Q: A leucine juts from a helix of this protein adenylyltransferase, ringed by side chains of a helical minibinder.

The target is MKKQQIKTGWPKGNIVITKEEILKTLAKDKPELQKQFKVSKIALFGSYARGDQQAGSDVDILVEVDPSIGLDFVTLAERIERLLGVSVDLVSSRAVKPRAMKFIQPELIYV

The starting binder is SIARNRLKVLRKVHKLVKAGKYEEAYKVVEDFVKAIWESLDTPDYSPEEQEEQKMIMALPELILLEEIEKLIEKQKAQQ

Folding the sequences together gives this model.
């Protein structure tokens, strides 16, 4: 069975998450994420930020992280997935080419 | 894109490191550095932009390669 079945095993009360719930949850945990993972900025972008997400869409999260984060980047993604109850596509701002950033920047919603 | 591919690559590396397969993990990161550098060989960037961005964008992976090298050394020292 595809990843969708595994993700439907998350608590039913949080399986349909809204843009507002994502932002609230991230904002609430941001101090701990910053402390544990040396994250300086966290933003929502993509379909959830635009409001055009489809069922099963990953939540696109942009983070500004120290270049020495290493494999804790995976741990950070897993932590955010547990917080939100939905699959996350975690993107480091450092990995976004400057010209591509111009297209993402208008939809960024920082927490 | 490289930005979206990074998490996928690092998930693979993470699994390999957890399995003690440090040399395989090293190769995956090394190949990803090459992919990063190849993605910056484009006429959309001036030569100066290409050089600067190659160093900036690969830095996290270069640091990770150094950390994996330490794991390889520790593993060999335990044998």
């Amino acid at each position: 069975m595809k990843k969708q079945q595994i993700k439907t095993g998350w608590p039913k009360g949080n399986i349909v998450i809204t843009k507002e719930e994502i932002l609230k949850t991230l904002a609430k945990d941001k101090p701990e994420l910053q402390k544990q993972f040396k994250v300086s900025k966290i933003a929502l972008f993509g379909s959830y930020a635009r409001g055009d997400q489809q069922a099963g869409s990953d939540v696109d999260i942009l983070v500004e992280v120290d270049p020495s984060i290493g494999l804790d980047f995976v741990t950070l993604a897993e932590r955010i997935e547990r917080l939100l109850g939905v699959s996350v596509d975690l993107v480091s701002s450092r990995a976004v080419k400057p010209r591509a950033m111009k297209f993402i920047q208008p939809e960024l919603i920082y927490v | 894109s490289i930005a979206r591919n990074r998490l996928k690559v690092l998930r693979k590396v993470h699994k390999l490191v957890k399995a003690g397969k440090y040399e395989e993990a090293y190769k995956v990161v090394e190949d990803f550095v090459k992919a990063i550098w190849e993605s910056l060989d484009t006429p959309d960037y001036s030569p100066e932009e290409q050089e600067e961005q190659k160093m900036i964008m690969a830095l996290p992976e270069l640091i990770l390669l150094e950390e994996i090298e330490k794991l390889i050394e520790k593993q060999k020292a335990q044998q």

How do they meet?

A: The binder's first helix lies across that leucine, target L71, and neighbouring F73 and V74. Its third helix reaches target P67 and the stretch around K97. Every structure and outcome here is computed, with nothing measured in a lab.

Q: What does L10→Q + Q53→S + P60→Y do to the binder? L10 rests on target L71 and F73, Q53 on P98, and P60 on P67.

A: It is predicted to be very harmful, leaving no reliable pose. A polar glutamine may suit the greasy patch poorly, though any of these mutations could be responsible.

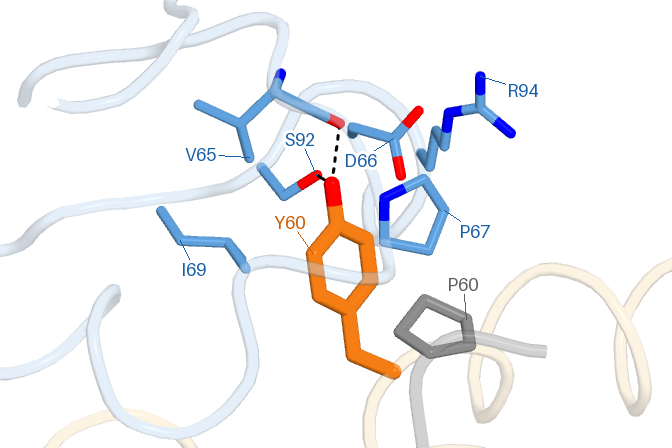
P60→Y near target P67 and R94, with the old side chain gray, the new one orange and target residues blue. Each close-up shows one of several predicted models, with close polar atoms joined by dashes; some don't hold up in repeat predictions, and the text doesn't count them.

Q: And A3→L + Y45→W + E49→R? A3 touches target A95, Y45 grazes K97 and P98, and E49 has no steady partner.

A: This variant is predicted to be harmless but no better, so the start remains the running best. L3 reaches target V91 and V96, W45 meets P98, and binder D41 engages K97 and R99. Binder R4 loses its salt bridge to D60, perhaps offsetting those gains.

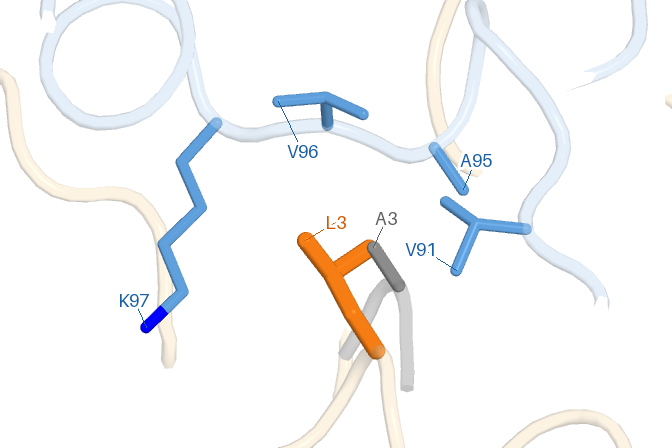
A3→L beside target V91, A95 and V96.

Q: What about V13→D + S39→I + D44→R? V13 sits against target L71, S39 makes a backbone hydrogen bond to K97, and D44 brushes R99.

A: The combination is predicted to be harmful. D13 and I39 hardly reach their partners, and R44 has none. Aspartate probably makes a poor cover for leucine, and arginine may repel target R99.

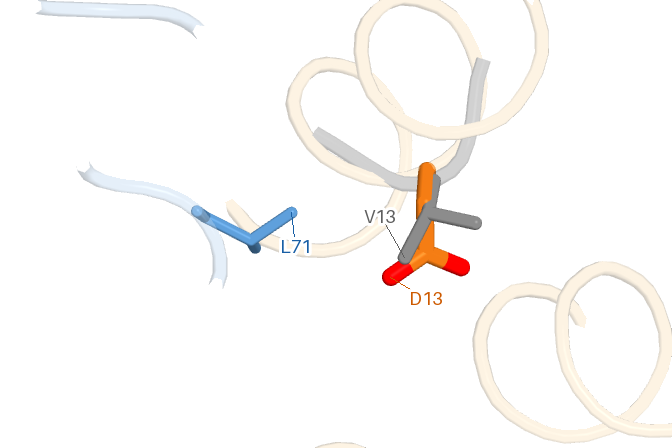
V13→D beside target L71.

Q: L7 nestles among target F73, V74, A77 and L90, L59 touches P67, and E49 is free. How does L7→F + E49→L + L59→G fare?

A: It is predicted to be severely harmful, with no dependable placement. Phenylalanine may overfill the hollow, while glycine could loosen the third helix.

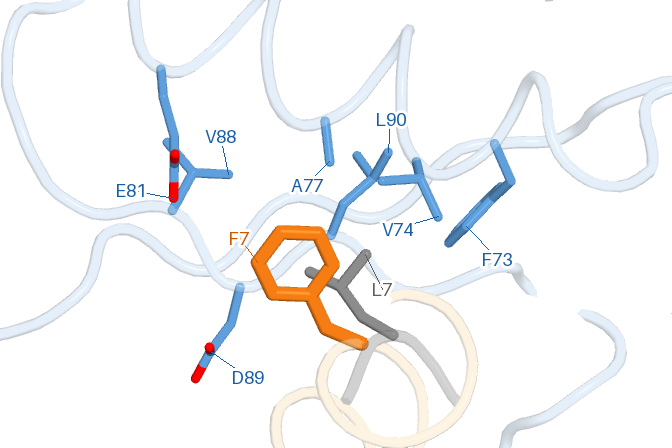
L7→F among target F73, V74, A77 and L90.

Q: What of A3→I + M57→W + L59→N? A3 meets target A95, M57 meets A95 and K97, and L59 meets P67.

A: These are predicted to be harmful together. I3 finds target V91 and V96, and W57 spreads from A95 to P98. But N59 nearly leaves P67 and binder L10 slips off L71, so the lost hydrophobic cover may outweigh the new.

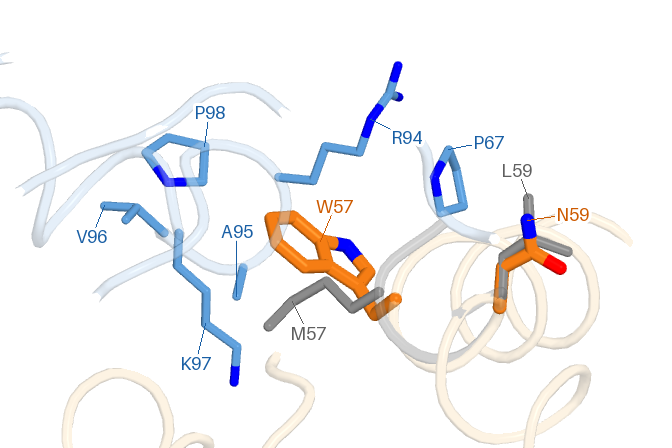
M57→W + L59→N near target P67 and A95 through P98.

Q: E52→K + M55→E + E66→Q changes third-helix residues with no steady target contact. Does it matter?

A: Yes, it is predicted to be helpful and becomes the running best. The new residues also stay clear of the target, so their contacts offer no explanation. Reduced negative charge or a steadier helix might contribute.

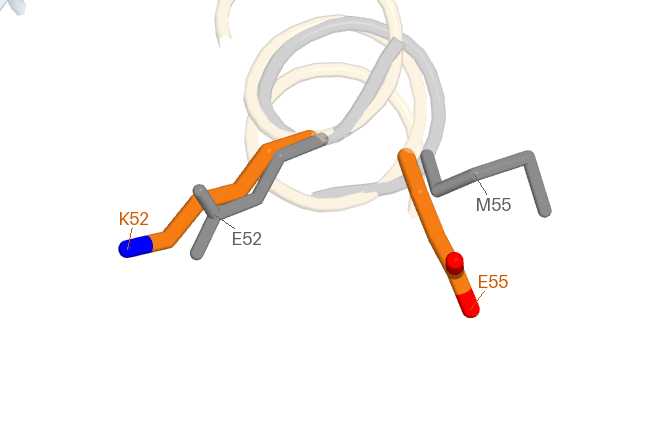
E52→K + M55→E, with no target residue near enough to draw.

Q: In this design, L10 touches target F73, D44 forms a salt bridge and backbone hydrogen bond with R99, and Y45 skims K97 and P98. What does L10→F + D44→G + Y45→W do?

A: It is predicted to be strongly harmful. F10 touches target G70, L71 and F73, and W45 touches P98, but G44 lets go of R99 and binder P60 leaves R94. W45 appears in the earlier harmless variant, which casts more suspicion on the other mutations.

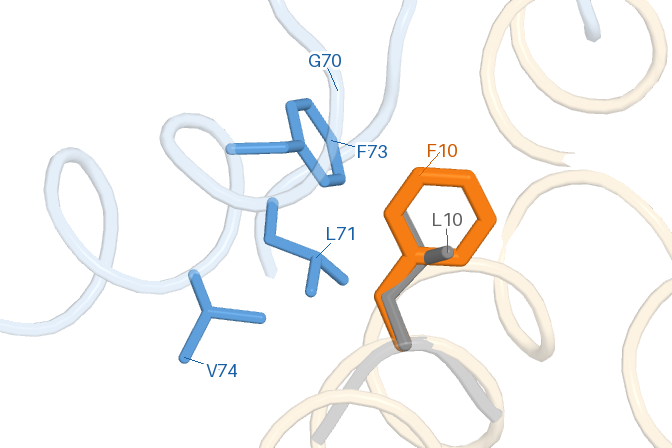
L10→F beside target G70, L71 and F73.

Q: And R11→Y + E49→I + I63→W? R11 lies on target V74 and pairs with E81, E49 grazes P98, and I63 covers P67 and S68.

A: The effect is predicted to be very harmful, and the pose becomes uncertain. Tyrosine cannot replace the salt bridge, and tryptophan may crowd target P67.

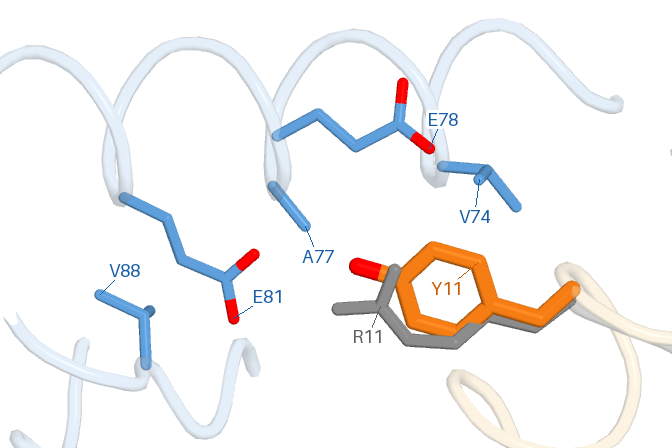
R11→Y near target V74 and E81, with the variant overlaid on the earlier design's pose.

Q: How about L10→K + Q53→N + M57→F? L10 contacts target F73, Q53 contacts P98, and M57 contacts A95 and K97.

A: This variant is predicted to be highly harmful. K10 keeps F73 and hydrogen-bonds to the target G70 backbone, and F57 spans R94 to P98, but the shorter N53 loses P98. Placing a charge in the hydrophobic patch may cost more than the hydrogen bond returns.

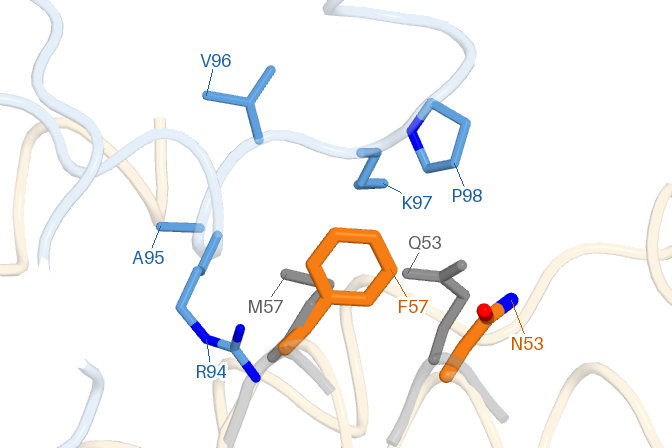
M57→F + Q53→N along target R94 through P98.

Q: A3 now touches target A95 and V96, D44 holds R99, and I56 leans on R94. What comes of A3→R + D44→V + I56→F?

A: The set is predicted to be harmful. F56 adds a backbone hydrogen bond to R94, but R3 touches only V91, V44 abandons R99, and binder R4 parts from D60. The lost charge pairs are a plausible cause.

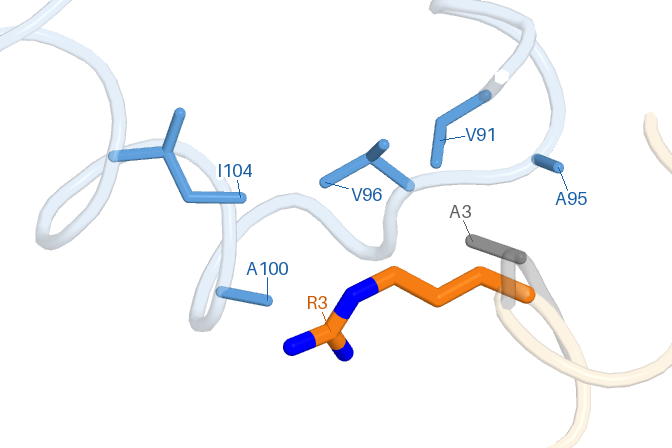
A3→R near target V91, A95 and V96.

Q: What about R6→Q + L7→D + Y45→R? R6 skims target F73, S92 and A95, L7 sits against F73, V74 and A77, and Y45 brushes K97 and P98.

A: That is predicted to be severely harmful, with no trustworthy pose. Burying aspartate among hydrophobic side chains is the likeliest problem, though it is not tested alone.

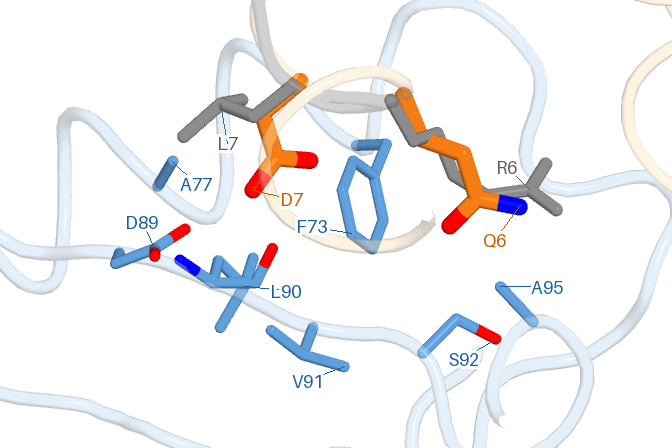
L7→D + R6→Q near target F73, A77 and S92, with the variant overlaid on the earlier design's pose.

Q: And R11→Q + I63→F + L64→E? R11 engages target V74 and E81, I63 engages P67 and S68, and L64 rests on L71.

A: Together they are predicted to be very harmful, and no convincing complex emerges. Glutamine lacks the charge to pair with E81, and glutamate probably suits L71 badly.

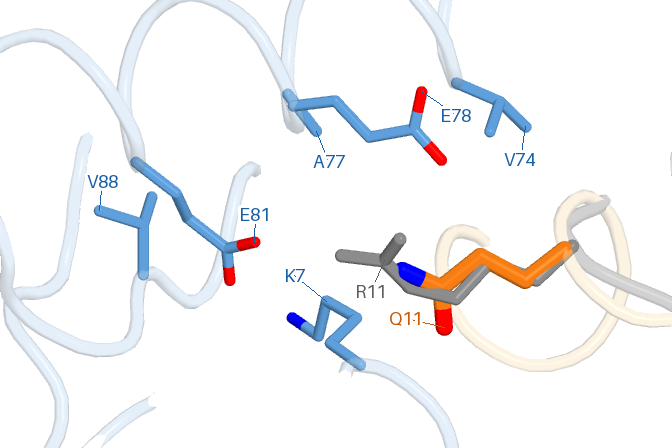
R11→Q near target V74, E78 and E81.

Q: How does A3→W + M57→W + L59→I do? A3 lies by target A95 and V96, M57 by A95 and K97, and L59 by P67.

A: It is predicted to be strongly harmful despite broad new contacts. W3 extends to target F45, V91, A100 and I104, and W57 covers R94 to P98. Meanwhile I59 scarcely meets P67, and binder L40, D44 and Q53 lose packing along K97 to R99. The large rings may prop the surfaces apart.

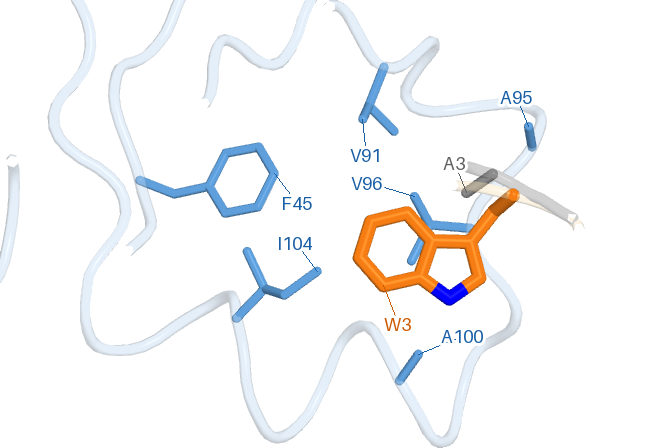
A3→W among target F45, V91, V96 and I104.

Q: What of R6→E + V33→I + E73→K? R6 only skims target F73, S92 and A95, while binder V33 and E73 have no steady partner.

A: This is predicted to be helpful, and it takes over as the running best. E6 hydrogen-bonds to target S92 and binder R4 gains F45, although L40 leaves K97 and M57 leaves A95. Glutamate may suit a spot near the target's basic R94 and K97, but I33 and K73, still away from the target, could contribute too.

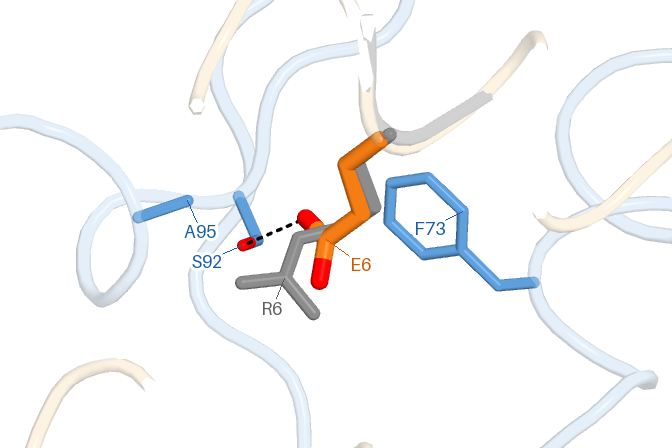
R6→E beside target F73, S92 and A95.

Q: H14 covers target L71 and V74, whereas E51 and L62 lack steady contacts. What does H14→S + E51→K + L62→F do?

A: It is predicted to be very harmful. S14 keeps L71 but loses V74, binder R4 leaves F45, and K51 and F62 gain no partner. Serine may be too small to cover the patch.

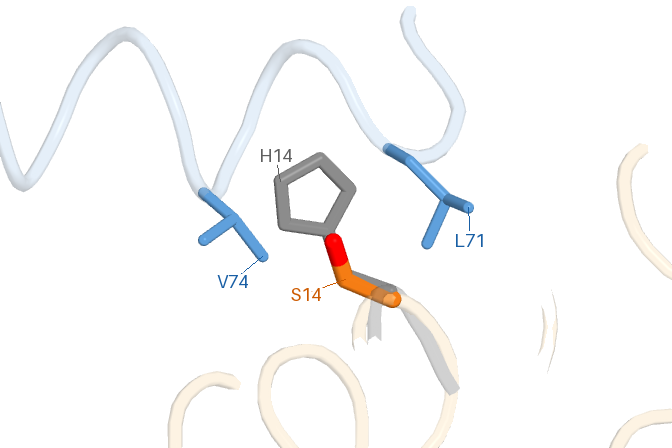
H14→S beside target L71 and V74.

Q: And A3→K + R11→F + I56→L? A3 touches target A95 and V96, R11 holds V74 and E81, and I56 meets R94.

A: The variant is predicted to be highly harmful. K3 touches only V91, F11 keeps V74 without the salt bridge, and L56 hardly reaches R94. Binder L7 also loses V74 and L90, suggesting that the first helix sits less snugly.

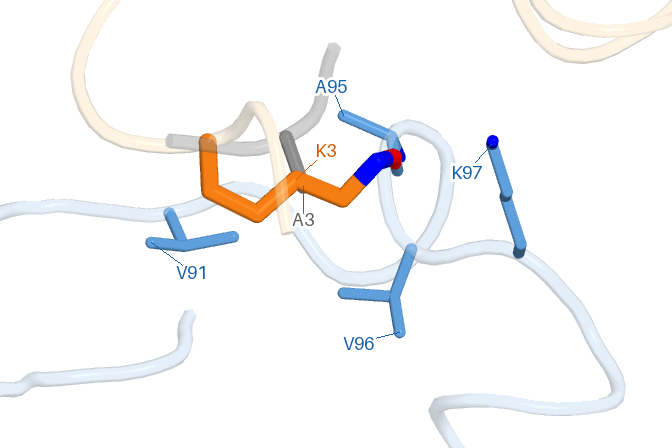
A3→K near target V91, A95 and V96.

Q: What about A3→Y + L7→V + S39→E? A3 contacts target A95 and V96, L7 fills the hollow of F73, V74, A77 and L90, and S39 hydrogen-bonds to K97.

A: These are predicted to be strongly harmful. Y3 hydrogen-bonds to target D60 and D89, and E39 forms a salt bridge with K97, yet V7 retains only F73. The new polar bonds seem unable to make up for an underfilled hollow.

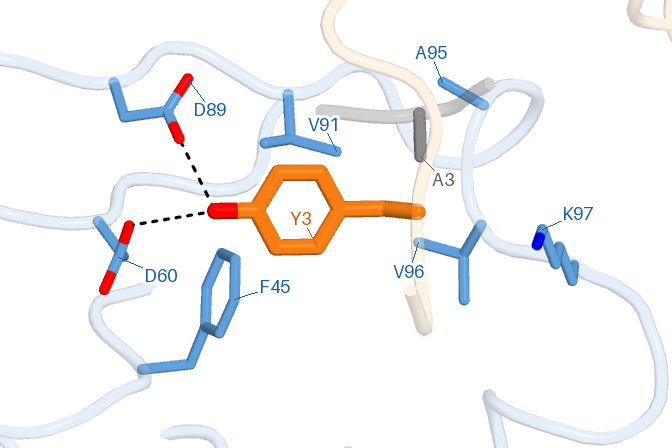
A3→Y near target F45, D60, D89 and V91.

Q: E6 bonds to target S92, P60 rests on P67 and R94, and L64 on L71. How does E6→V + P60→I + L64→M fare?

A: It is predicted to be severely harmful, with no credible pose. Valine's side chain cannot hydrogen-bond, and replacing proline may reshape the third helix.

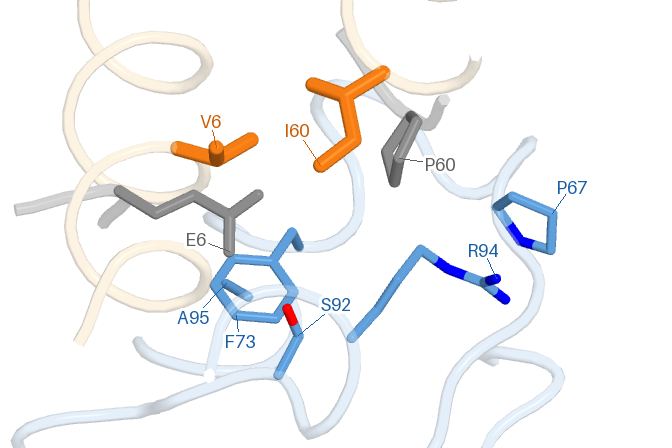
E6→V + P60→I near target P67, S92 and R94, with the variant overlaid on the earlier design's pose.

Q: And S39→Y + D44→H + L64→G? S39 hydrogen-bonds to target K97, D44 to R99, and L64 covers L71.

A: The result is predicted to be very harmful. Y39 merely leans on K97, H44 loses R99, and G64 hardly touches L71. Binder H14 also leaves L71 and R11 leaves V74, so the hydrophobic centre appears to loosen.

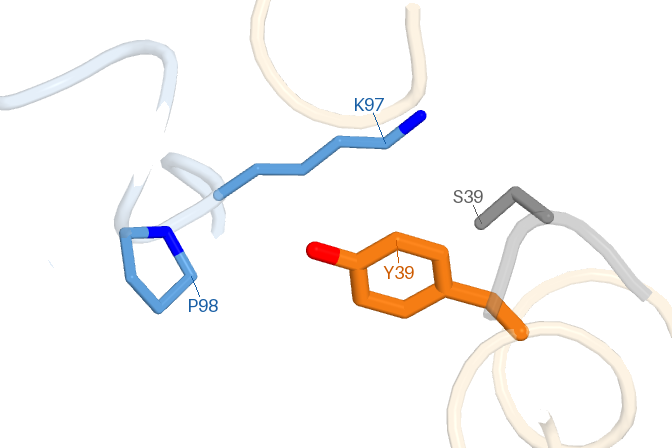
S39→Y beside target K97 and P98.

Q: Which design comes out best overall?

A: The one carrying E52→K + M55→E + E66→Q and R6→E + V33→I + E73→K. It is predicted to be far better than the start, with a confidently modelled interface.

Its sequence is SIARNELKVLRKVHKLVKAGKYEEAYKVVEDFIKAIWESLDTPDYSPEEQEKQKEIMALPELILLQEIEKLIKKQKAQQ

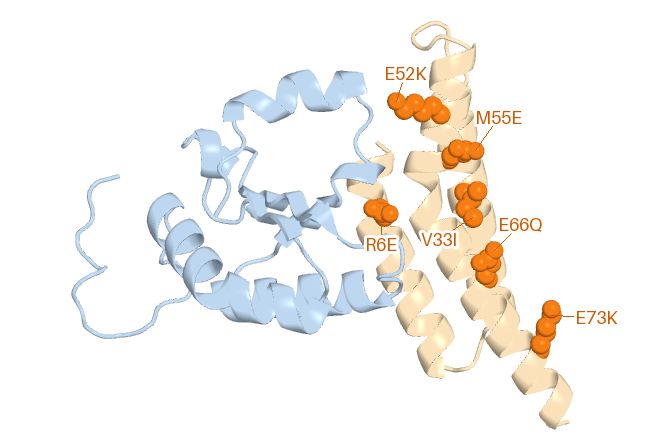
The final complex, with the target pale blue, the binder pale orange and side chains that differ from the start as orange spheres.

Q: What does this target want from a binder?

A: The predictions favor close hydrophobic cover of target L71, F73 and V74, with leucine at binder position 7 and support from L10, V13, H14, V17 and L64. Binder L59, P60 and I63 cover target P67, while I56, M57 and Q53 meet R94, K97 and P98.

Around that centre, they favor matched polar partners: binder R4 with target D60 and D89, R11 with E81, E6 with S92, S39 with K97, and D44 with R99. Position 3 appears best kept as alanine, with leucine tolerated in one combination.

They disfavor charges in the hydrophobic patch, shrinking the side chains that cover it, giving up R11, and bulky rings at 7 or 57, however much new surface is touched. Since every variant combines mutations, these preferences for individual positions remain inferences.